The difficulty with this site on DivIVA, a cell division protein from Bacillales, is that its nonpolar side chains sit among charged ones of both signs. A binder has to cover the greasy surface without leaving those charges buried and unpaired.

Target sequence: MSVKKWFSLEEANEMLPFVDQELKKMQGLKRNFEEKYTELRKQKNELAEKPGAEKDPFFVMEAELEFIQIEARGLIQNFQLTGVELKDIETGLVDFPALIEGQEVLLCWKQGEDRIRYYHGKDDGFAGRKPISD

Starting minibinder, 83 residues: PTERERRKAEYERLLREVVREIEEVKREVMEAKTKAERARALRKLRVVALKLFLIILLGPGFADDGMRILNEVDRFIEEWERR

Backbone model:
């Protein structure tokens, strides 16, 4: 059971090097997983075209994919325990739950931005983000 | 439709397809008449679970429902491997 965390802007900005590093790890595992899964699917389709094959040559490839999955799930779970909301691994989008004037908002950061400059409401998403006044 | 709406619709379509595939393979496991048939069905289910994980990783907004389903599949595999 996780406890709801409210980030200040300063706390969130201090986390950005960690968040960026974890996103890069997740993105690398995602690419590796995609490549190996695509190769597995291709080889299974080729074998299905060869009647009478008894040998299962896929054990190693399947084990490698399962291992990558375990590592990736661990990274994602540990990331989620920080209270940062992972929104899109591909584009590197995260949200930090925060309170501005007592209202629940999400401080929004996209990988590549040098600091957090925007926020949005729970239902507004990245496209609806507004600059933080100051 | 916007690009965000297209990505979400594609994710939802892929998720529905893989859930149906999971249900089909679960039935194969339960209906297997030999240990060898069950082992083959369980390996097939492990591969479908890998496909589900790929869909989760590619989905916009990182779907909690996909992860819940994946955990259920893990538990099913563990249970039926002990038999």
């Amino acid at each position: 059971m996780s406890v709801k965390k409210w980030f200040s802007l300063e706390e969130a900005n201090e986390m950005l090097p960690f968040v960026d590093q974890e996103l890069k790890k997740m993105q690398g595992l995602k690419r590796n997983f995609e490549e190996k899964y695509t190769e597995l699917r291709k080889q299974k389709n080729e074998l299905a075209e060869k009647p009478g094959a008894e040998k299962d040559p896929f054990f190693v490839m399947e084990a490698e994919l399962e291992f990558i999955q375990i590592e990736a799930r661990g990274l994602i779970q540990n990331f989620q325990l920080t209270g940062v909301e992972l929104k899109d691994i591909e584009t590197g989008l995260v949200d930090f739950p925060a309170l501005i004037e007592g209202q629940e908002v999400l401080l929004c950061w996209k990988q590549g931005e040098d600091r957090i400059r925007y926020y949005h409401g729970k239902d507004d998403g990245f496209a609806g983000r507004k600059p933080i006044s100051d | 439709p916007t690009e965000r709406e297209r990505r979400k619709a594609e994710y939802e379509r892929l998720l529905r397809e893989v859930v149906r595939e999971i249900e089909e393979v679960k039935r194969e496991v339960m209906e297997a008449k030999t240990k060898a048939e069950r082992a083959r069905a369980l390996r097939k289910l492990r591969v479908v679970a890998l496909k589900l994980f790929l869909i989760i990783l590619l989905g916009p907004g990182f779907a909690d429902d996909g992860m819940r389903i994946l955990n259920e599949v893990d538990r099913f595999i563990e249970e039926w491997e002990r038999r």

The binder meets the target mainly through its helices 2 and 3. All structures and changes in binding here are predictions, not measurements. Each trial edits the best design so far, called the template.

## Trial 1: K51M

Binder K51, in helix 2, lies against target Y37. Carrying K51M, the binder is predicted to bind far worse than the template. Methionine only grazes Y37, and the backbone hydrogen bond from binder G61 to target K87 disappears, suggesting a disturbance beyond the edited site.

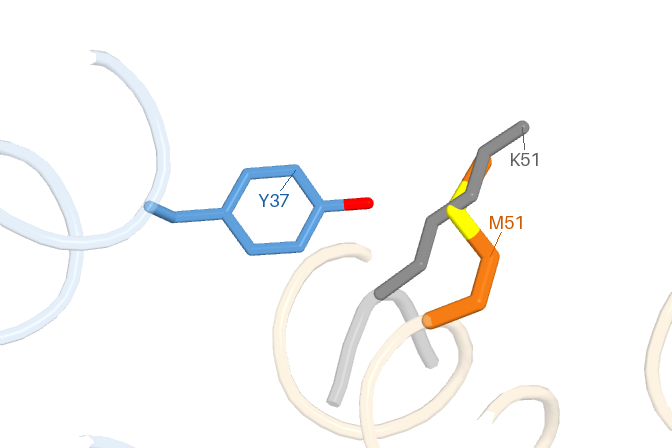
K51M beside target Y37, with the old side chain gray, the new one orange and target residues blue. Dashes in these pictures mark polar contacts in a single prediction; the discussion ignores those that don't recur across predictions.

## Trial 2: A49H and L50R

In helix 2, A49 brushes target Q69, while L50 nestles among target F33, Y37, L65 and E66. Scoring A49H with L50R suggests much poorer binding. No reliable bound arrangement emerges. Burying arginine's charge is a plausible cause, though the histidine may contribute.

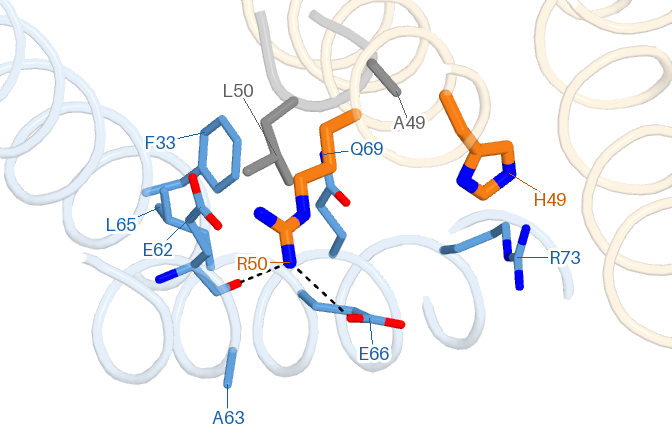
L50R and A49H near target F33, L65, E66 and Q69.

## Trial 3: L57S and D74E

Binder L57 (helix 2) touches target K30, and D74 (helix 3) forms a salt bridge with target R73. With L57S and D74E, predicted binding gets far worse. The binder cannot be placed with confidence. Serine may offer too little nonpolar surface, or the longer acid may pair badly.

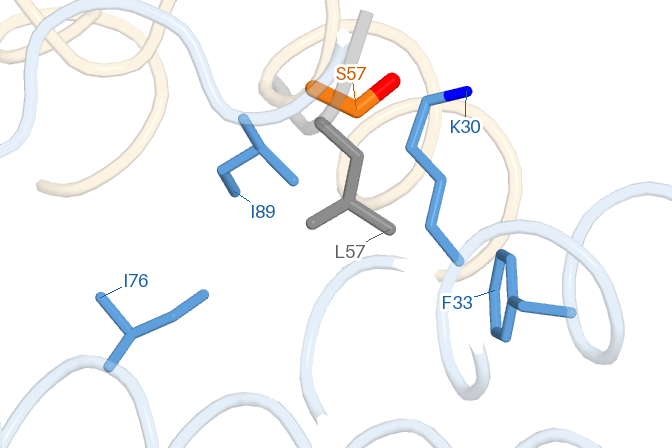
L57S, laid onto the template's pose, with target K30, F33, I76 and I89.

## Trial 4: F53N

F53, in helix 2, contacts target F33, Q69, A72 and R73. The F53N substitution sharply reduces predicted affinity. Asparagine reaches only F33 and Q69, and a new contact between binder L70 and Q69 does not compensate. The ring probably fills space that a small amide cannot.

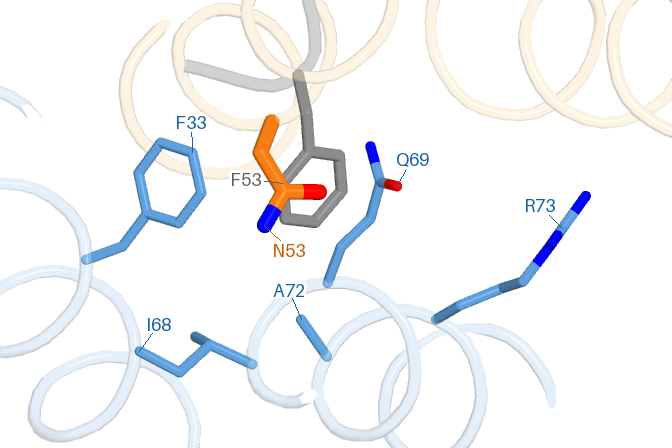
F53N among target F33, Q69, A72 and R73.

## Trial 5: K35R and N71D

K35 (helix 2) has no lasting target contact, while N71 (helix 3) hydrogen bonds to target R73. Carrying K35R and N71D, the binder is expected to bind much like the template, which stays. R35 also finds no steady partner, D71 forms a salt bridge with R73, and binder F62 gains target L86. Extra charge may add little because binder D74 already pairs with R73.

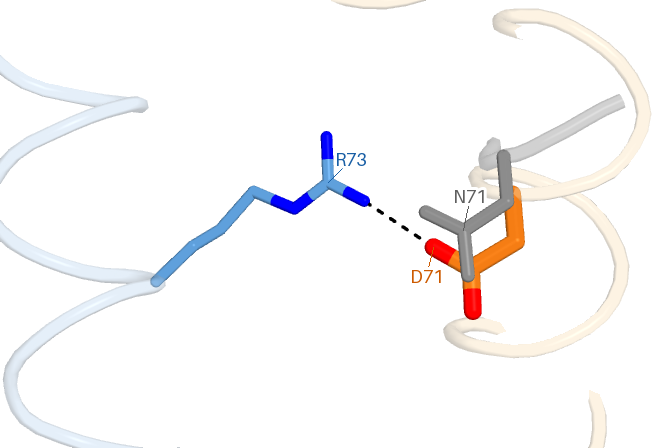
N71D beside target R73.

## Trial 6: R43K and L57Q

In helix 2, R43 forms a salt bridge with target D56, and L57 rests on target K30. Scoring R43K with L57Q suggests far weaker binding. The modelled complex is too uncertain to read. Lysine keeps the charge but lacks arginine's forked tip, and glutamine makes a nonpolar position polar, so either could hurt.

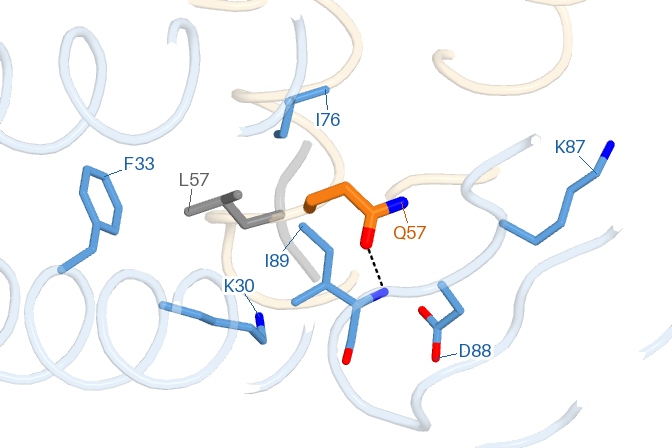
L57Q near target K30, F33, I76 and I89.

## Trial 7: G61E and M67F

In helix 3, G61 makes a backbone hydrogen bond with target K87, and M67 hardly reaches target R73. When it comes to G61E with M67F, predicted binding gets far better, and this becomes the template.

E61 lies along K87 while its backbone bonds to that of target L86, and F67 covers target R73, I76 and Q77. Binder P60 gains target L86 and I89, although binder R7 loses its salt bridge to target D88. Broader packing likely explains the gain, but neither edit can be credited alone.

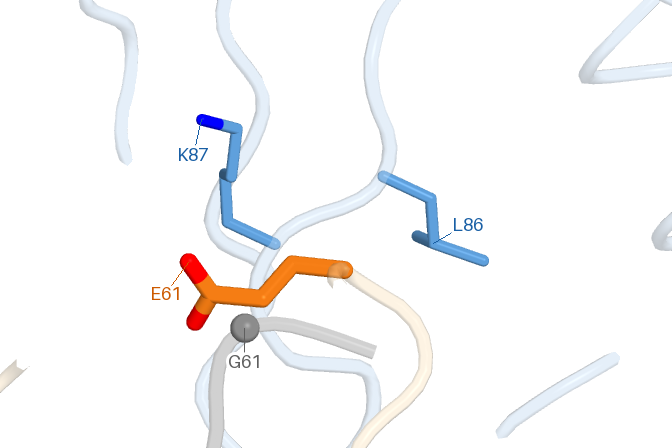
G61E beside target L86 and K87.

## Trial 8: P60Y

P60, in helix 3, now sits against target L86 and I89. The P60Y substitution is roughly neutral for predicted affinity and is not kept. Tyrosine adds target I76 and K87, but binder E61 stops packing against K87, and F67 leaves target R73 and I76. The gains and losses may cancel.

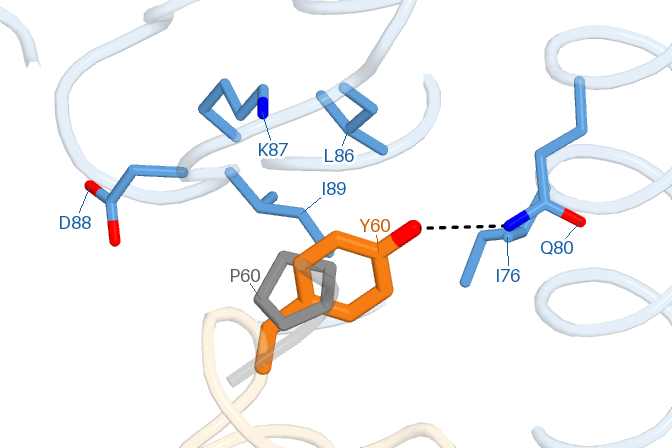
P60Y among target I76, L86, K87 and I89.

## Trial 9: V47W and L57V

In helix 2, V47 touches target E62, and L57 now touches target K30 and F33. Carrying V47W and L57V, the binder is predicted to bind much worse than the template. Tryptophan contacts target Y37, L40, R41 and K44 instead of E62. V57 keeps only K30, which binder L58 also meets. Losing F33 or accommodating the bulky ring could be responsible.

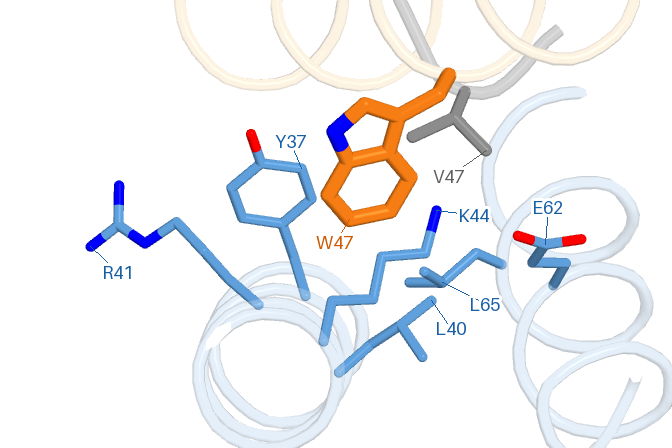
V47W with target Y37, L40, R41, K44 and E62.

## Trial 10: E61Y

Binder E61 bonds to the backbone of target L86 and leans on K87. Scoring E61Y suggests essentially unchanged binding, so the template stands. Tyrosine keeps the K87 contact but loses the hydrogen bond, while binder R7 regains its salt bridge with target D88. A negative charge seems dispensable here.

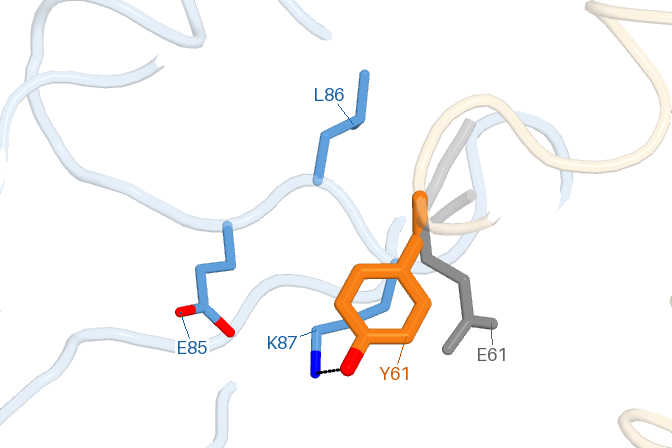
E61Y beside target E85, L86 and K87.

## Trial 11: V47Y and F67S

Binder V47 meets target E62, and F67 covers target R73, I76 and Q77. With V47Y and F67S, predicted binding stays about where it was, and neither is kept. Y47 reaches target Y37, L40 and K44, while S67 only skims R73. Binder F53 gains target I76 and P60 gains target K87, but binder K51 and L54 lose target Y37 and E34, respectively. New packing may offset the missing ring, or both edits may matter little.

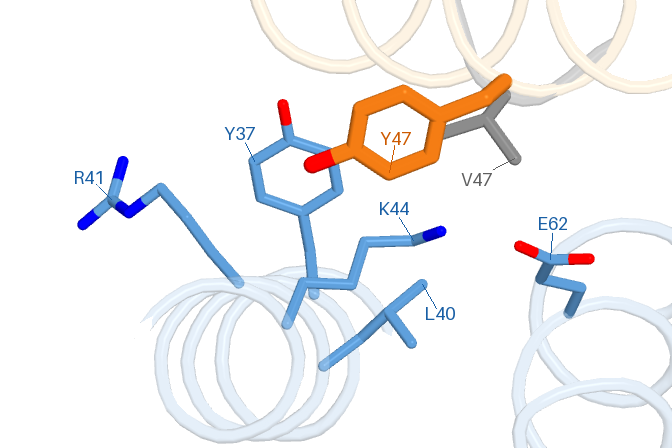
V47Y with target Y37, L40, K44 and E62.

## Trial 12: R43K and E61R

Binder R43 now pairs with both target D56 and E62, while E61 engages target L86 and K87. Together, R43K and E61R greatly reduce predicted affinity. K43 holds only D56. R61 still lies against K87, and its backbone hydrogen bond moves there from L86. The lost salt bridge is a likely cause, though positive charge beside K87 could also hurt.

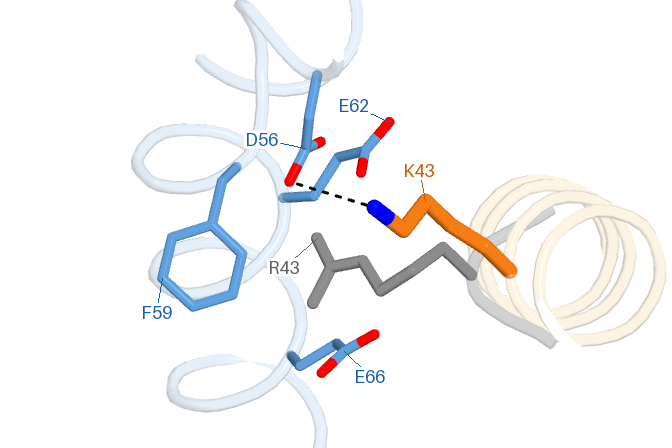
R43K near target D56, F59 and E62.

## Trial 13: R43Y

Here the only edit is to binder R43, the partner of target D56 and E62. Carrying R43Y, the binder is expected to bind far worse than the template. No dependable pose results, presumably because a neutral ring cannot replace those salt bridges.

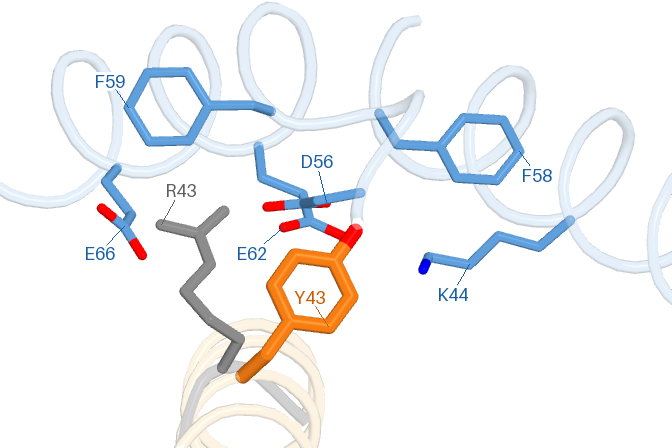
R43Y, laid onto the template's pose, with target D56, F59 and E62.

## Trial 14: R43L and N71Q

Binder R43 bridges the same two acids, and N71 hydrogen bonds to target R73. Scoring R43L with N71Q suggests much poorer binding. The binder's placement is again uncertain. Losing arginine probably suffices, as in trial 13, but the effect of N71Q is not isolated.

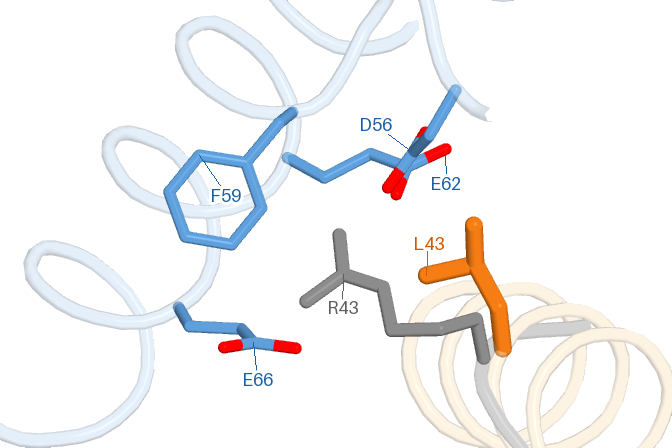
R43L, laid onto the template's pose, with target D56, F59, E62 and E66.

## Trial 15: P60V

Binder P60 rests against target L86 and I89. With P60V, predicted binding gets better, and this becomes the template. Valine touches the same two residues, so the contacts do not explain the gain. It may fit more snugly or relieve proline's backbone constraint.

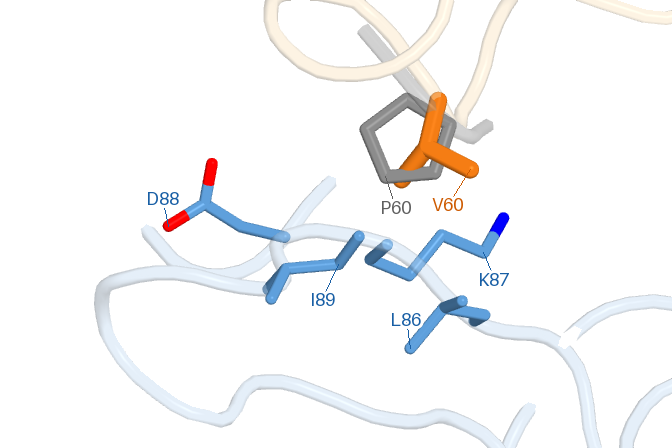
P60V beside target L86, K87, D88 and I89.

## Trial 16: L70Y

L70, in helix 3, lies against target R73. The L70Y substitution reduces predicted affinity. Tyrosine keeps R73 and adds both packing and a hydrogen bond with target Q69, so the contacts leave the loss unexplained. Fitting the larger ring may cost more than they return.

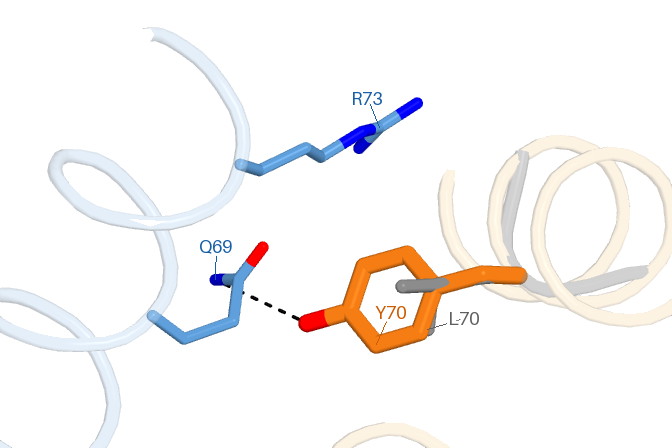
L70Y beside target Q69 and R73.

## What the target wants

The best design carries P60V, G61E and M67F. It has a confidently modelled interface and is predicted to bind far better than the start.

Final sequence: PTERERRKAEYERLLREVVREIEEVKREVMEAKTKAERARALRKLRVVALKLFLIILLGVEFADDGFRILNEVDRFIEEWERR

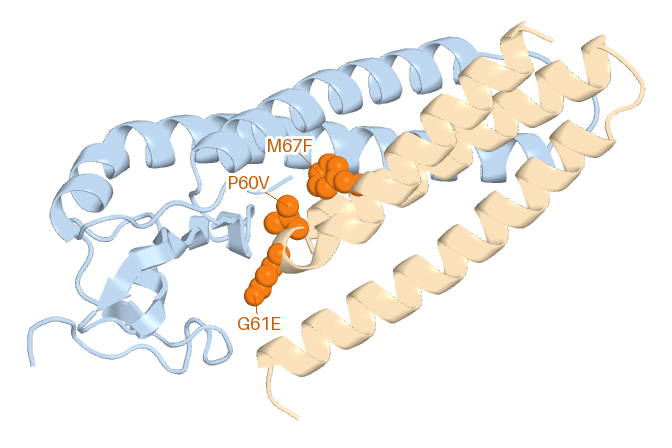
The final complex, with the target pale blue, the binder pale orange and side chains that differ from the start as orange spheres.

On binder helix 2, the predictions favor arginine at 43, pairing with target D56 and E62, phenylalanine at 53 against target F33 and A72, and lysine at 51 against target Y37. Leucines at 50, 54 and 57 complete the packing around F33, although 54 is untested and the other two change only alongside a second edit.

On helix 3, they favor valine at 60 against target L86 and I89, and the combination of E61 and F67. In the final model, E61 forms a salt bridge with target K87 and F67 touches target I76, though neither appears irreplaceable. Target R73 is served by a leucine at 70, a small polar side chain at 71 and an acid at 74.

The predictions argue against replacing binder R43, K51 or F53 and against tyrosine at 70. More tentatively, they disfavor charge at 50 and smaller or polar residues at 57. Bulk added just to gain contacts is no sure route either, since tyrosines at 60 and 70 touch more of the target without improving predicted binding.